# Designing an antibody Fv against an ABC transporter domain

This site asks a binder to handle two kinds of chemistry at once. Part of it is built from glycine, serine and alanine, which offer exposed backbone but little side chain to hold. Around these lie arginines, glutamines and an aspartate, whose polar groups generally need new partners when they give up water.

The target is an ABC transporter domain-containing protein from Euteleostomi, and may represent just one domain of it: MGELTPVNGIRHAHRNLKIGYFSQHHVDQLDLNVCSIELLLNKFPGRNEEEYRHQLGGYGITGELATRPVASLSGGQKSRVAFAQMTMPW

The starting binder is an antibody Fv: VH: QVQLQQPGTDLVKPGASVKLSCKASGYNFNKLLIHWVKQRPGQGLEWIGNILPRNGFVNQNEKFKNKATLTVDKSSSTAYMHLSSLTSEDSAVYYCAIDLNYTLYWGQGTTLTVSS VL: DIVMTQSQKFMSTSVGDRVSVTCKASQNILNHLAWYQQKPGQSPKALIYSASNRQSGVPDRFTGSGSGTDFTLTISDVQSEDLTEYFCEQDFDDVLTFGGGTKLEIK

Structure prediction before any mutation:
């Protein structure tokens, strides 16, 4: 999906049907046993925790939410973790 | 096939406590959040909280943190909700539900009546 | 908490009609909105997930639409079994909230 772009707050890439489909597919592949920070660290190593928290914070995954097991997050929160992963700058 | 079995009714006196059960089958009990929801006639639905059975992690609505305590027994695949200091305002149908296929899948509910 | 408002508690309709039930969120919840049907004495049954996707086994006459704050459940060709209660639910954040419900009645 080439329509995902970083923006402040809610991402414009949240076009209803198409983005929802890609987000859900990405959510289904998340490792539910680890926290969101660890997900990003494992996929994009070499950054400090503050950088991963900044990325997650752009999707509303802040504070203790970023350190909880992904399995304990709501569906909307899991989707936002998946978007944070998909849009991580490299 | 997924089942969430709850007792149909329970009658208790004000000031007492009750432990409501939700016996799960047909899926990996440890994997999915179990939600508890209160429904009073004419007042809609209120989310009480959820619990992740794998490690007992609880998310709870602040409105219920002094009323409800959520636990699980992994060996019997059963979730429990303990309600304390019962009043007539606690009379309601209480559902357990799990996140399944992107929505909640609901048990049949327990009707709790708190009456003298 | 995110407040989910269904402004009509009751709506009158007839078998064969098209009816739309609305739900408004107090903040942007993207597409993290579900619709449920609840018949008297029964537990809720999921109809729509992610604002617009039908759950398995749900007839084509049920359609969800909207995003952000304004959502609609549309029932085309209303059947007698559809004359019951519908409510929305959001799971955008970690506190789930529900609409107050809309009951469809025979006209």
């Amino acid at each position: 999906m080439g329509e995902l772009t970083p923006v402040n707050g809610i991402r414009h890439a949240h076009r209803n049907l198409k983005i929802g489909y890609f987000s859900q597919h990405h959510v289904d592949q998340l490792d539910l046993n680890v926290c969101s920070i660890e997900l990003l660290l494992n996929k994009f190593p070499g950054r400090n925790e503050e950088e991963y928290r900044h990325q997650l914070g752009g999707y509303g995954i802040t504070g203790e939410l970023a350190t909880r097991p992904v399995a304990s997050l709501s569906g909307g929160q899991k989707s936002r973790v998946a978007f944070a992963q998909m849009t991580m700058p490299w | 096939q997924v089942q969430l079995q709850q007792p149909g009714t329970d009658l208790v006196k004000p000031g007492a406590s009750v432990k409501l059960s939700c016996k799960a089958s047909g899926y990996n009990f440890n994997k999915l959040l179990i939600h508890w929801v209160k429904q009073r006639p004419g007042q809609g639905l209120e989310w009480i909280g959820n619990i992740l059975p794998r490690n007992g992690f609880v998310n709870q609505n602040e409105k219920f943190k002094n009323k409800a305590t959520l636990t699980v027994d992994k060996s019997s695949s059963t979730a429990y909700m303990h309600l304390s200091s019962l009043t007539s305002e606690d009379s309601a149908v209480y559902y357990c539900a799990i996140d399944l296929n992107y929505t909640l899948y609901w048990g049949q509910g327990t009707t709790l009546t708190v009456s003298s | 908490d995110i407040v989910m408002t269904q402004s009509q508690k009751f709506m009158s309709t007839s078998v064969g009609d098209r009816v739309s039930v609305t739900c408004k969120a107090s903040q942007n919840i993207l597409n993290h909105l579900a619709w449920y049907q609840q018949k008297p004495g029964q537990s809720p049954k999921a109809l729509i997930y992610s604002a617009s996707n039908r759950q398995s086994g749900v007839p084509d006459r049920f359609t969800g639409s909207g995003s952000g704050t304004d959502f609609t459940l549309t029932i085309s060709d209303v059947q007698s079994e559809d004359l019951t209660e519908y409510f929305c639910e959001q799971d955008f954040d970690d506190v789930l909230t529900f609409g107050g419900g809309t009951k469809l009645e025979i006209k």

All structures and binding outcomes here are computed, not measured. Binder residues carry H: for the heavy chain or L: for the light, and target residues have no prefix. Numbering is sequential along each chain. Each mutant is compared with the parent sequence, the best design up to that point.

## 1. H:Leu52 to Gln and L:Phe92 to Leu

With H:Leu52 to Gln and L:Phe92 to Leu, the complex is predicted to be far more loosely bound. In the parent, H:Leu52 in CDR-H2 rests against Ala71, while L:Phe92 in CDR-L3 lies against Arg80 and hydrogen-bonds to it through the backbone. The mutant has no reliable pose. Either a polar amide beside alanine or the loss of a flat ring beside arginine could be responsible.

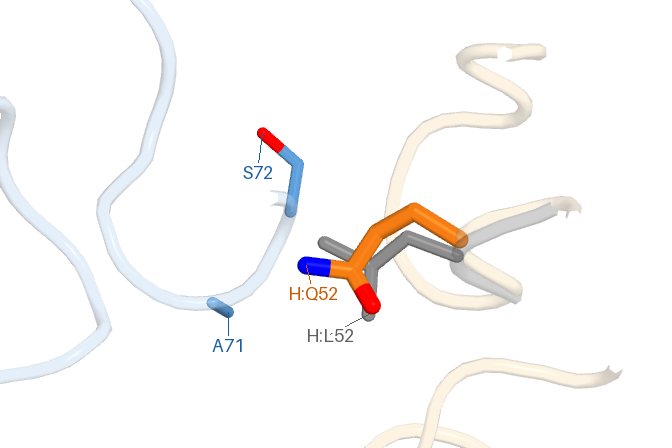
H:Leu52 to Gln, overlaid on the parent pose near Ala71 and Ser72, with the old side chain gray, the new one orange and target residues blue. Here and below, any dashes link polar atoms that lie close in one sampled model; the discussion ignores those that don't recur across predictions.

## 2. H:Asn59 to His

Computed against the parent sequence, H:Asn59 to His is strongly negative for binding. This CDR-H2 asparagine hydrogen-bonds to Arg68 and to the backbone of Ser72. With histidine, the binder cannot be placed with confidence. The bulkier ring probably cannot present its donor and acceptor where the amide does.

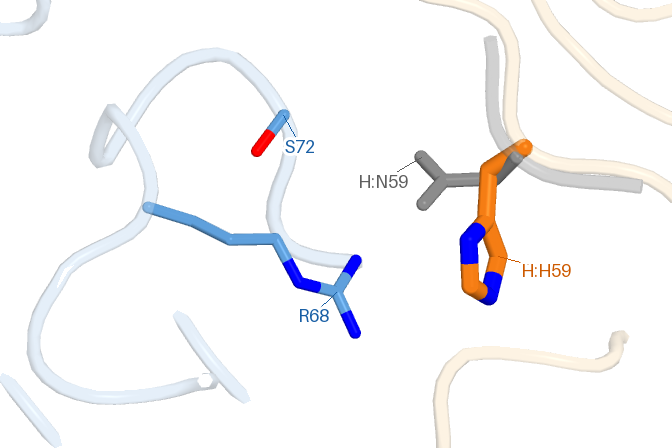
H:Asn59 to His, with Arg68 and Ser72.

## 3. H:Arg54 to Ser and L:His32 to Asn

When H:Arg54 to Ser and L:His32 to Asn are introduced, predicted binding is essentially no different, and the parent stays. H:Arg54 in CDR-H2 touches and hydrogen-bonds to Asn33, whereas serine finds no lasting partner. In CDR-L1, asparagine sits against Gly76 as histidine does. L:Asp94 also comes close to the like-charged Glu64. The Asn33 contact seems dispensable, although opposing effects could be cancelling.

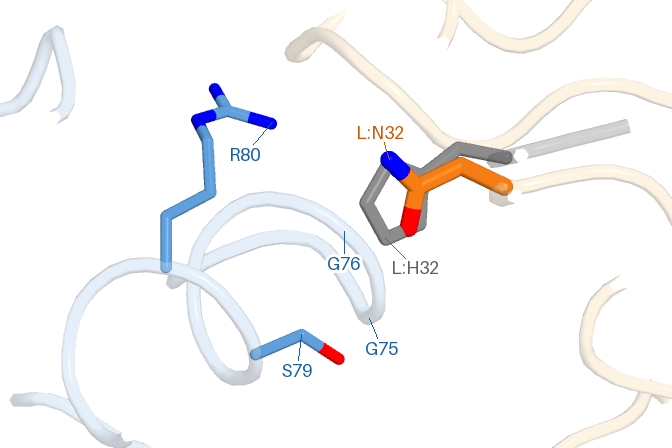
L:His32 to Asn, with Gly75, Gly76, Ser79 and Arg80.

## 4. L:Ser50 to Asn

Here L:Ser50 to Asn is modeled, and it appears to enhance binding. The CDR-L2 serine has no consistent contact with the target, but asparagine hydrogen-bonds to Gln24. Its extra reach likely lets one amide pair with another. This mutant becomes the parent sequence.

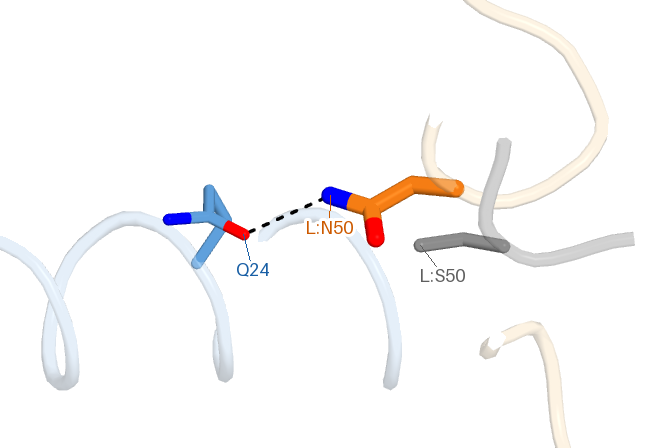
L:Ser50 to Asn, with Gln24.

## 5. H:Asn55 to Trp and L:Phe92 to Glu

With H:Asn55 to Trp and L:Phe92 to Glu, the binder is expected to grip the target less well. H:Asn55 in CDR-H2 only grazes Pro69, while tryptophan lies against both Pro69 and Asn33. L:Glu92 forms a salt bridge with Arg80, but the ring packing and this position's backbone hydrogen bonds to Ser74, Gln77 and Arg80 disappear. Elsewhere, L:Asn31 meets Gly20 and L:Asp91 gains a backbone bond to Gly75. The new contacts may not repay those lost in CDR-L3, though the two replacements cannot be judged separately.

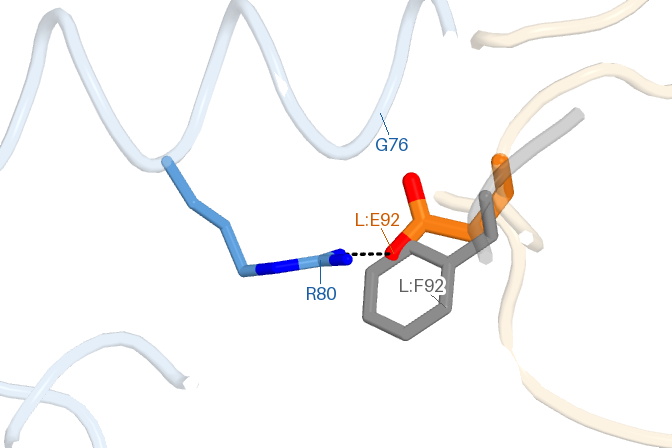
L:Phe92 to Glu, with Gly76 and Arg80.

## 6. H:Leu33 to Glu

With H:Leu33 to Glu, the modeled complex seems much more loosely bound. The leucine, in CDR-H1, sits against Ser72, and the mutant yields no trustworthy pose. A carboxylate here would probably shed water without finding a positive partner.

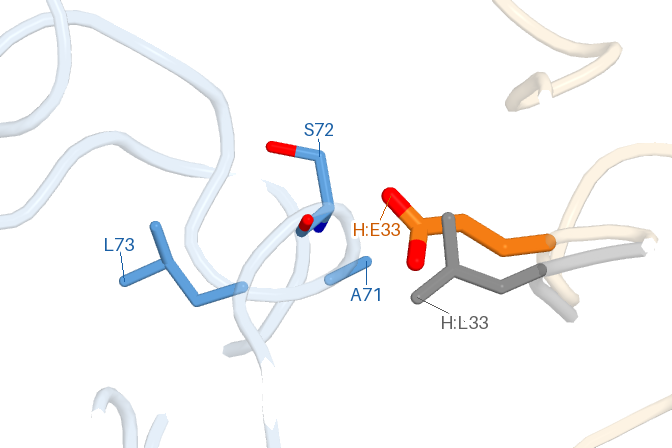
H:Leu33 to Glu, overlaid on the parent pose near Ala71, Ser72 and Leu73.

## 7. H:Phe57 to Gln and H:Asn59 to His

The computed outcome of H:Phe57 to Gln with H:Asn59 to His is negative for binding. H:Phe57 in CDR-H2 covers Arg68 and Pro69, whereas glutamine only brushes these and Ser72. H:Asn59 touches Arg68 lightly in this parent, and histidine has no persistent contact. L:Asp94 gains a salt bridge to Arg68. Histidine is a plausible cause, given mutant 2, but glutamine may contribute.

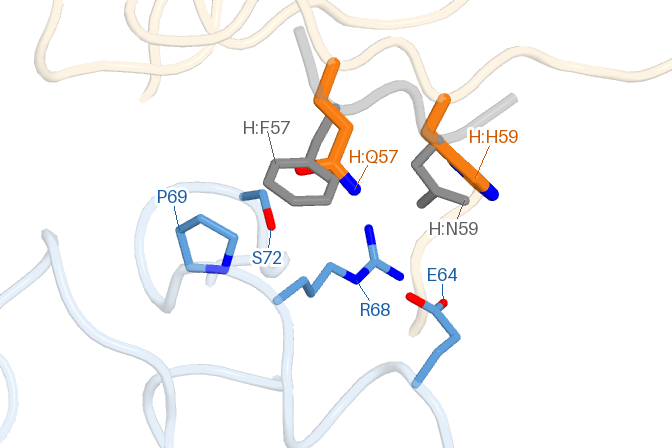
H:Phe57 to Gln and H:Asn59 to His, with Glu64, Arg68, Pro69 and Ser72.

## 8. L:Phe92 to Val

When L:Phe92 to Val is introduced, the predicted complex is far weaker, with no dependable pose. Valine has the same backbone groups that bond to Ser74, Gln77 and Arg80 in the parent, but lacks the broad face that meets Arg80. The ring may therefore also hold the loop in position for those bonds.

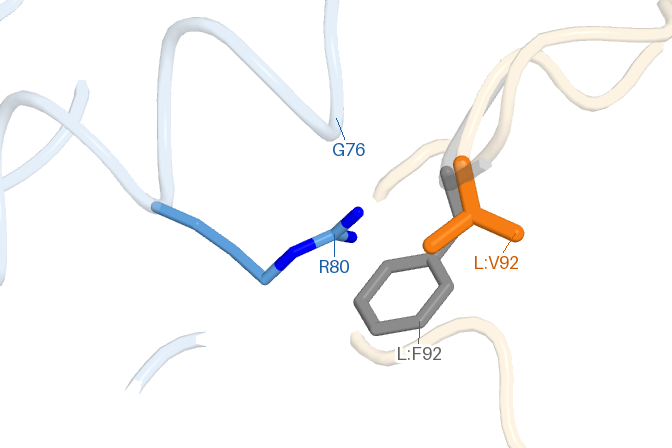
L:Phe92 to Val, with Gly76 and Arg80.

## 9. H:Phe57 to Gln and L:Val95 to Pro

Modeled together, H:Phe57 to Gln and L:Val95 to Pro appear to enhance binding. Glutamine keeps the contact with Arg68 but gives up Pro69. Neither valine nor proline at L:95 steadily touches the target. Nearby in CDR-L3, however, L:Asp93 trades its backbone bond to Ser74 for a hydrogen bond to Gln77 and a salt bridge with Arg80. Proline restricts the backbone and may reshape the loop, although this pair alone cannot assign the credit. Both replacements join the parent sequence.

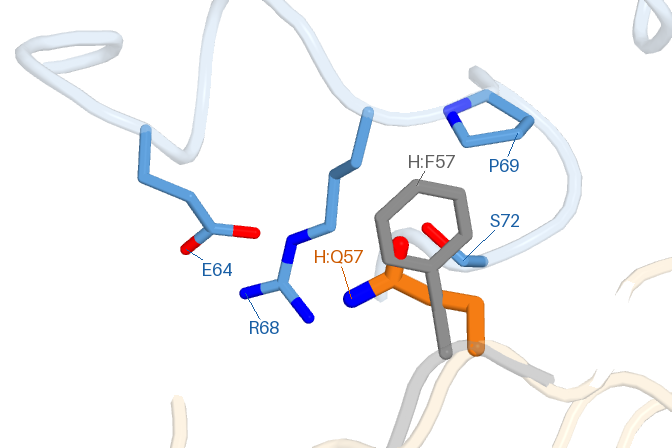
H:Phe57 to Gln, with Glu64, Arg68, Pro69 and Ser72.

## 10. L:Asn28 to Arg and L:Asp94 to Gly

With L:Asn28 to Arg and L:Asp94 to Gly, the binder is predicted to grip far worse, and its placement is uncertain. L:Asn28 in CDR-L1 has no regular target contact, while L:Asp94 in CDR-L3 forms a salt bridge with Arg68. Glycine removes that charge and may loosen the loop. It is the more obvious suspect, but the added arginine cannot be cleared.

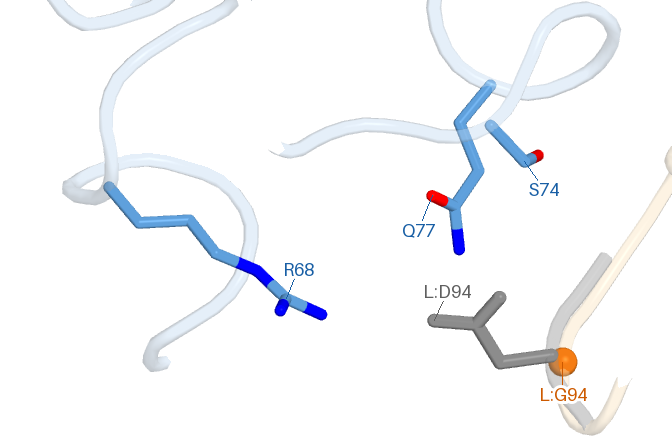
L:Asp94 to Gly, overlaid on the parent pose near Arg68, Ser74 and Gln77.

## 11. L:His32 to Phe

With L:His32 to Phe, the complex seems far more loosely bound in the prediction, and no convincing pose emerges. In this parent, histidine lies against Gly76 and hydrogen-bonds to Ser79. Phenylalanine is larger and cannot make that bond. Since asparagine is tolerated in mutant 3, the position seems to suit a compact polar group.

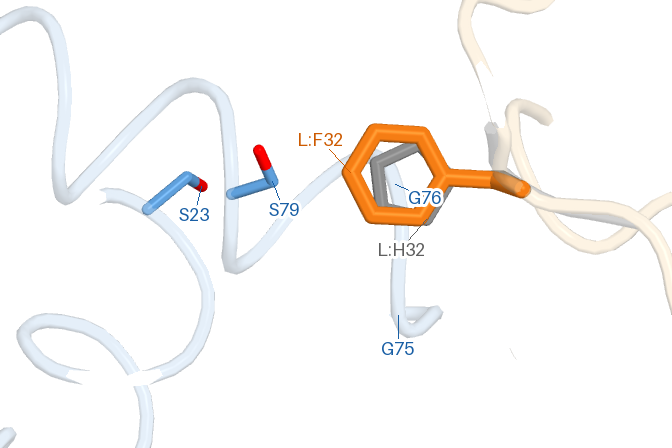
L:His32 to Phe, overlaid on the parent pose near Ser23, Gly75, Gly76 and Ser79.

## 12. H:Gln57 to Phe

Computed against the parent sequence, H:Gln57 to Phe is about flat for binding, so glutamine stays. Both residues lie against Arg68, and phenylalanine also reaches Ser72. Because this reversal changes so little, the gain in mutant 9 most likely comes from L:Pro95, and the loss in mutant 7 from H:His59.

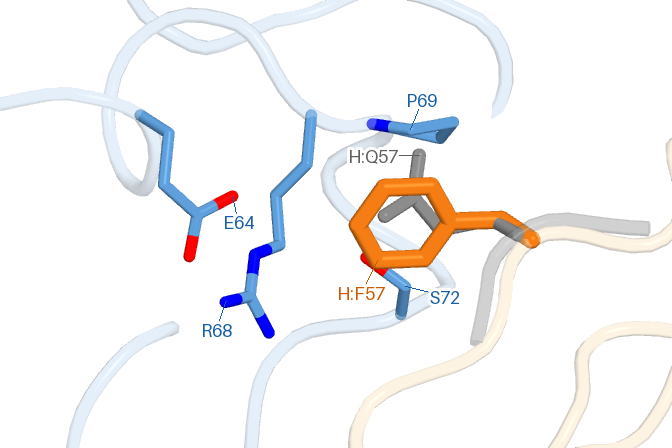
H:Gln57 to Phe, with Glu64, Arg68, Pro69 and Ser72.

## 13. L:Asp94 to Leu

When L:Asp94 to Leu is introduced, the modeled complex is much weaker. The salt bridge with Arg68 gives way to contact with Ser74. H:Asn59 gains a hydrogen bond to the Ser72 backbone and L:Leu30 meets Ile19, but these evidently do not compensate. Together with mutant 10, this suggests that the negative charge at L:94 matters.

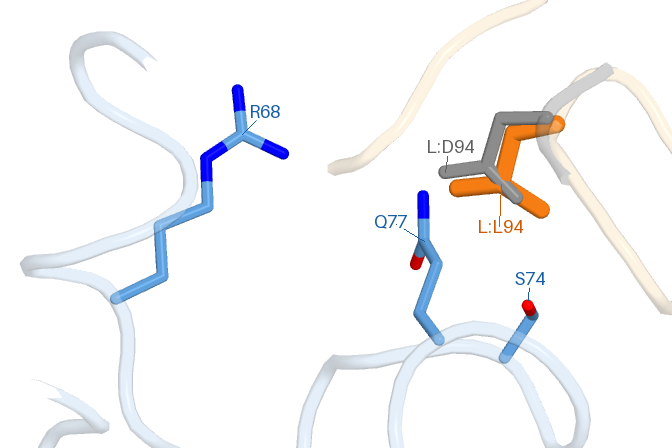
L:Asp94 to Leu, with Arg68, Ser74 and Gln77.

## 14. L:Asp91 to Lys

The replacement modeled here is L:Asp91 to Lys, and it appears to impair binding severely. Both residues bond to Ser74 and Gly76 through the CDR-L3 backbone, but only aspartate adds a side-chain hydrogen bond to the backbone of Gly75. Exposed backbone NH groups at the start of a helix generally welcome a carboxylate. Lysine cannot accept such a bond, and its positive charge is probably unwelcome.

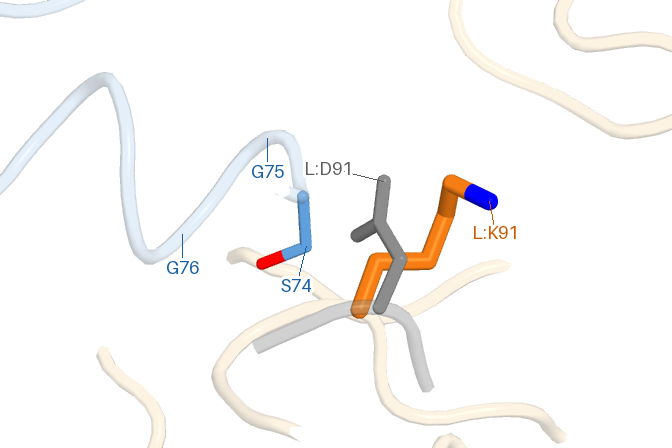
L:Asp91 to Lys, with Ser74, Gly75 and Gly76.

## 15. H:Asn59 to Asp and L:Asn50 to Thr

With H:Asn59 to Asp and L:Asn50 to Thr, the binder's expected grip is worse. H:Asp59 stays against Arg68 and turns a hydrogen bond into a salt bridge. L:Thr50 loses the hydrogen bond to Gln24 and makes only glancing contact. That loss fits mutant 4, but a second acid may also add little when L:Asp94 already pairs with Arg68 in the parent. Neither effect is isolated.

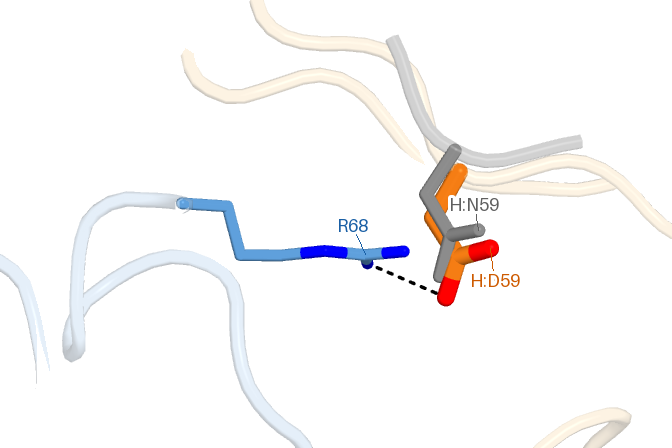
H:Asn59 to Asp, with Arg68.

## 16. H:Leu52 to Val

With H:Leu52 to Val, the computed complex is far more loosely bound. Leucine spans Pro69 and Ala71 in this parent, whereas valine touches Ser72 instead. Being nonpolar is apparently not enough, and the shorter side chain probably cannot reach the same patch.

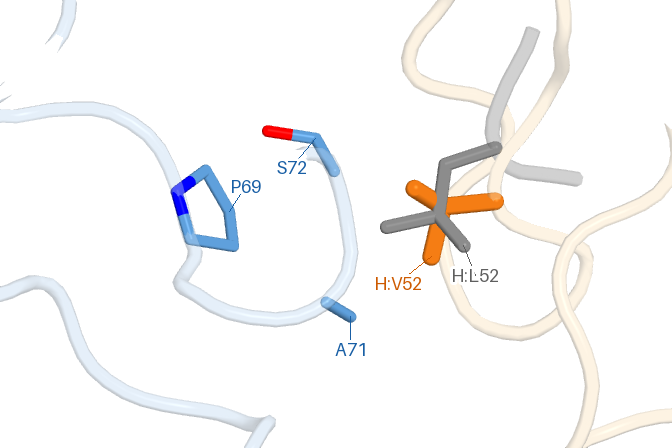
H:Leu52 to Val, with Pro69, Ala71 and Ser72.

## 17. H:Leu52 to His

The computed outcome of H:Leu52 to His is strongly negative for binding. Histidine retains Ala71 but loses Pro69. A flat, polar ring likely fits these nonpolar residues poorly. With the valine and glutamine mutants, this points to a need for both leucine's reach and its hydrocarbon surface.

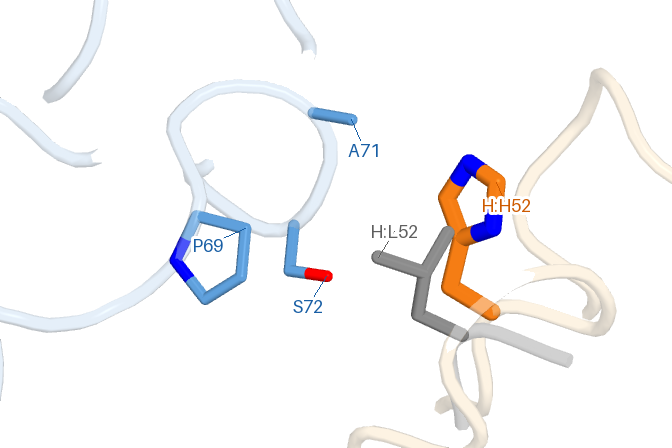
H:Leu52 to His, with Pro69, Ala71 and Ser72.

## 18. H:Pro53 to Ala

When H:Pro53 to Ala is introduced, the predicted complex is tighter, and the replacement is kept. Neither residue holds a contact with the target, and H:Gln57 no longer lies against Arg68. The contacts do not explain the gain, though removing proline might let CDR-H2 settle differently.

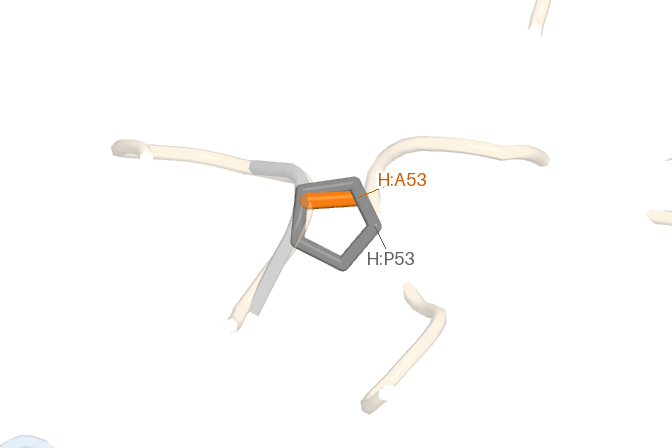
Close-up of H:Pro53 to Ala, with no target residue near enough to draw.

## The resulting design

Mutant 18 is the best design overall, carrying L:Ser50 to Asn, H:Phe57 to Gln, L:Val95 to Pro and H:Pro53 to Ala. It is predicted to bind far better than the starting Fv, and its interface is modeled with confidence.

Its sequence is: VH: QVQLQQPGTDLVKPGASVKLSCKASGYNFNKLLIHWVKQRPGQGLEWIGNILARNGQVNQNEKFKNKATLTVDKSSSTAYMHLSSLTSEDSAVYYCAIDLNYTLYWGQGTTLTVSS VL: DIVMTQSQKFMSTSVGDRVSVTCKASQNILNHLAWYQQKPGQSPKALIYNASNRQSGVPDRFTGSGSGTDFTLTISDVQSEDLTEYFCEQDFDDPLTFGGGTKLEIK

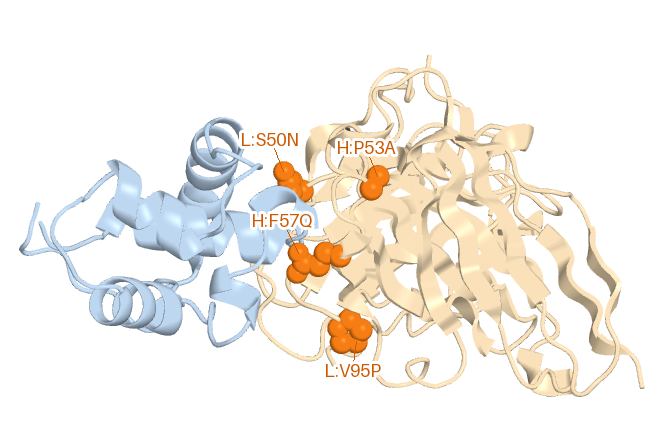
The final complex, with the target pale blue, the binder pale orange and side chains that differ from the start as orange spheres.

## What this target wants from a binder

The predictions favor an acidic CDR-L3 whose backbone bonds along Ser74 to Arg80. L:Asp91 accepts a hydrogen bond from Gly75, L:Phe92 lays an aromatic face against Arg80, and L:Asp94 pairs with Arg68. L:Asp93 engages Gln77 and Arg80, apparently helped by proline at L:95.

Around this loop, they favor leucine at H:33 against Ser72 and at H:52 against Pro69 and Ala71. Asparagine suits L:50 opposite Gln24 and H:59 opposite Arg68, and a compact polar residue suits L:32 beside Gly76. H:Tyr102 contacts Gln24 and hydrogen-bonds to Asp28, but is not varied here. Alanine is preferred to proline at H:53, while H:57 accepts either glutamine or phenylalanine.

The modeled results argue against a negative charge at H:33, a shorter or polar residue at H:52, histidine at H:59 and phenylalanine at L:32. They also argue against giving up the ring at L:92 or the acids at L:91 and L:94. A new salt bridge does not guarantee better predicted binding, especially when an existing contact is lost along the way.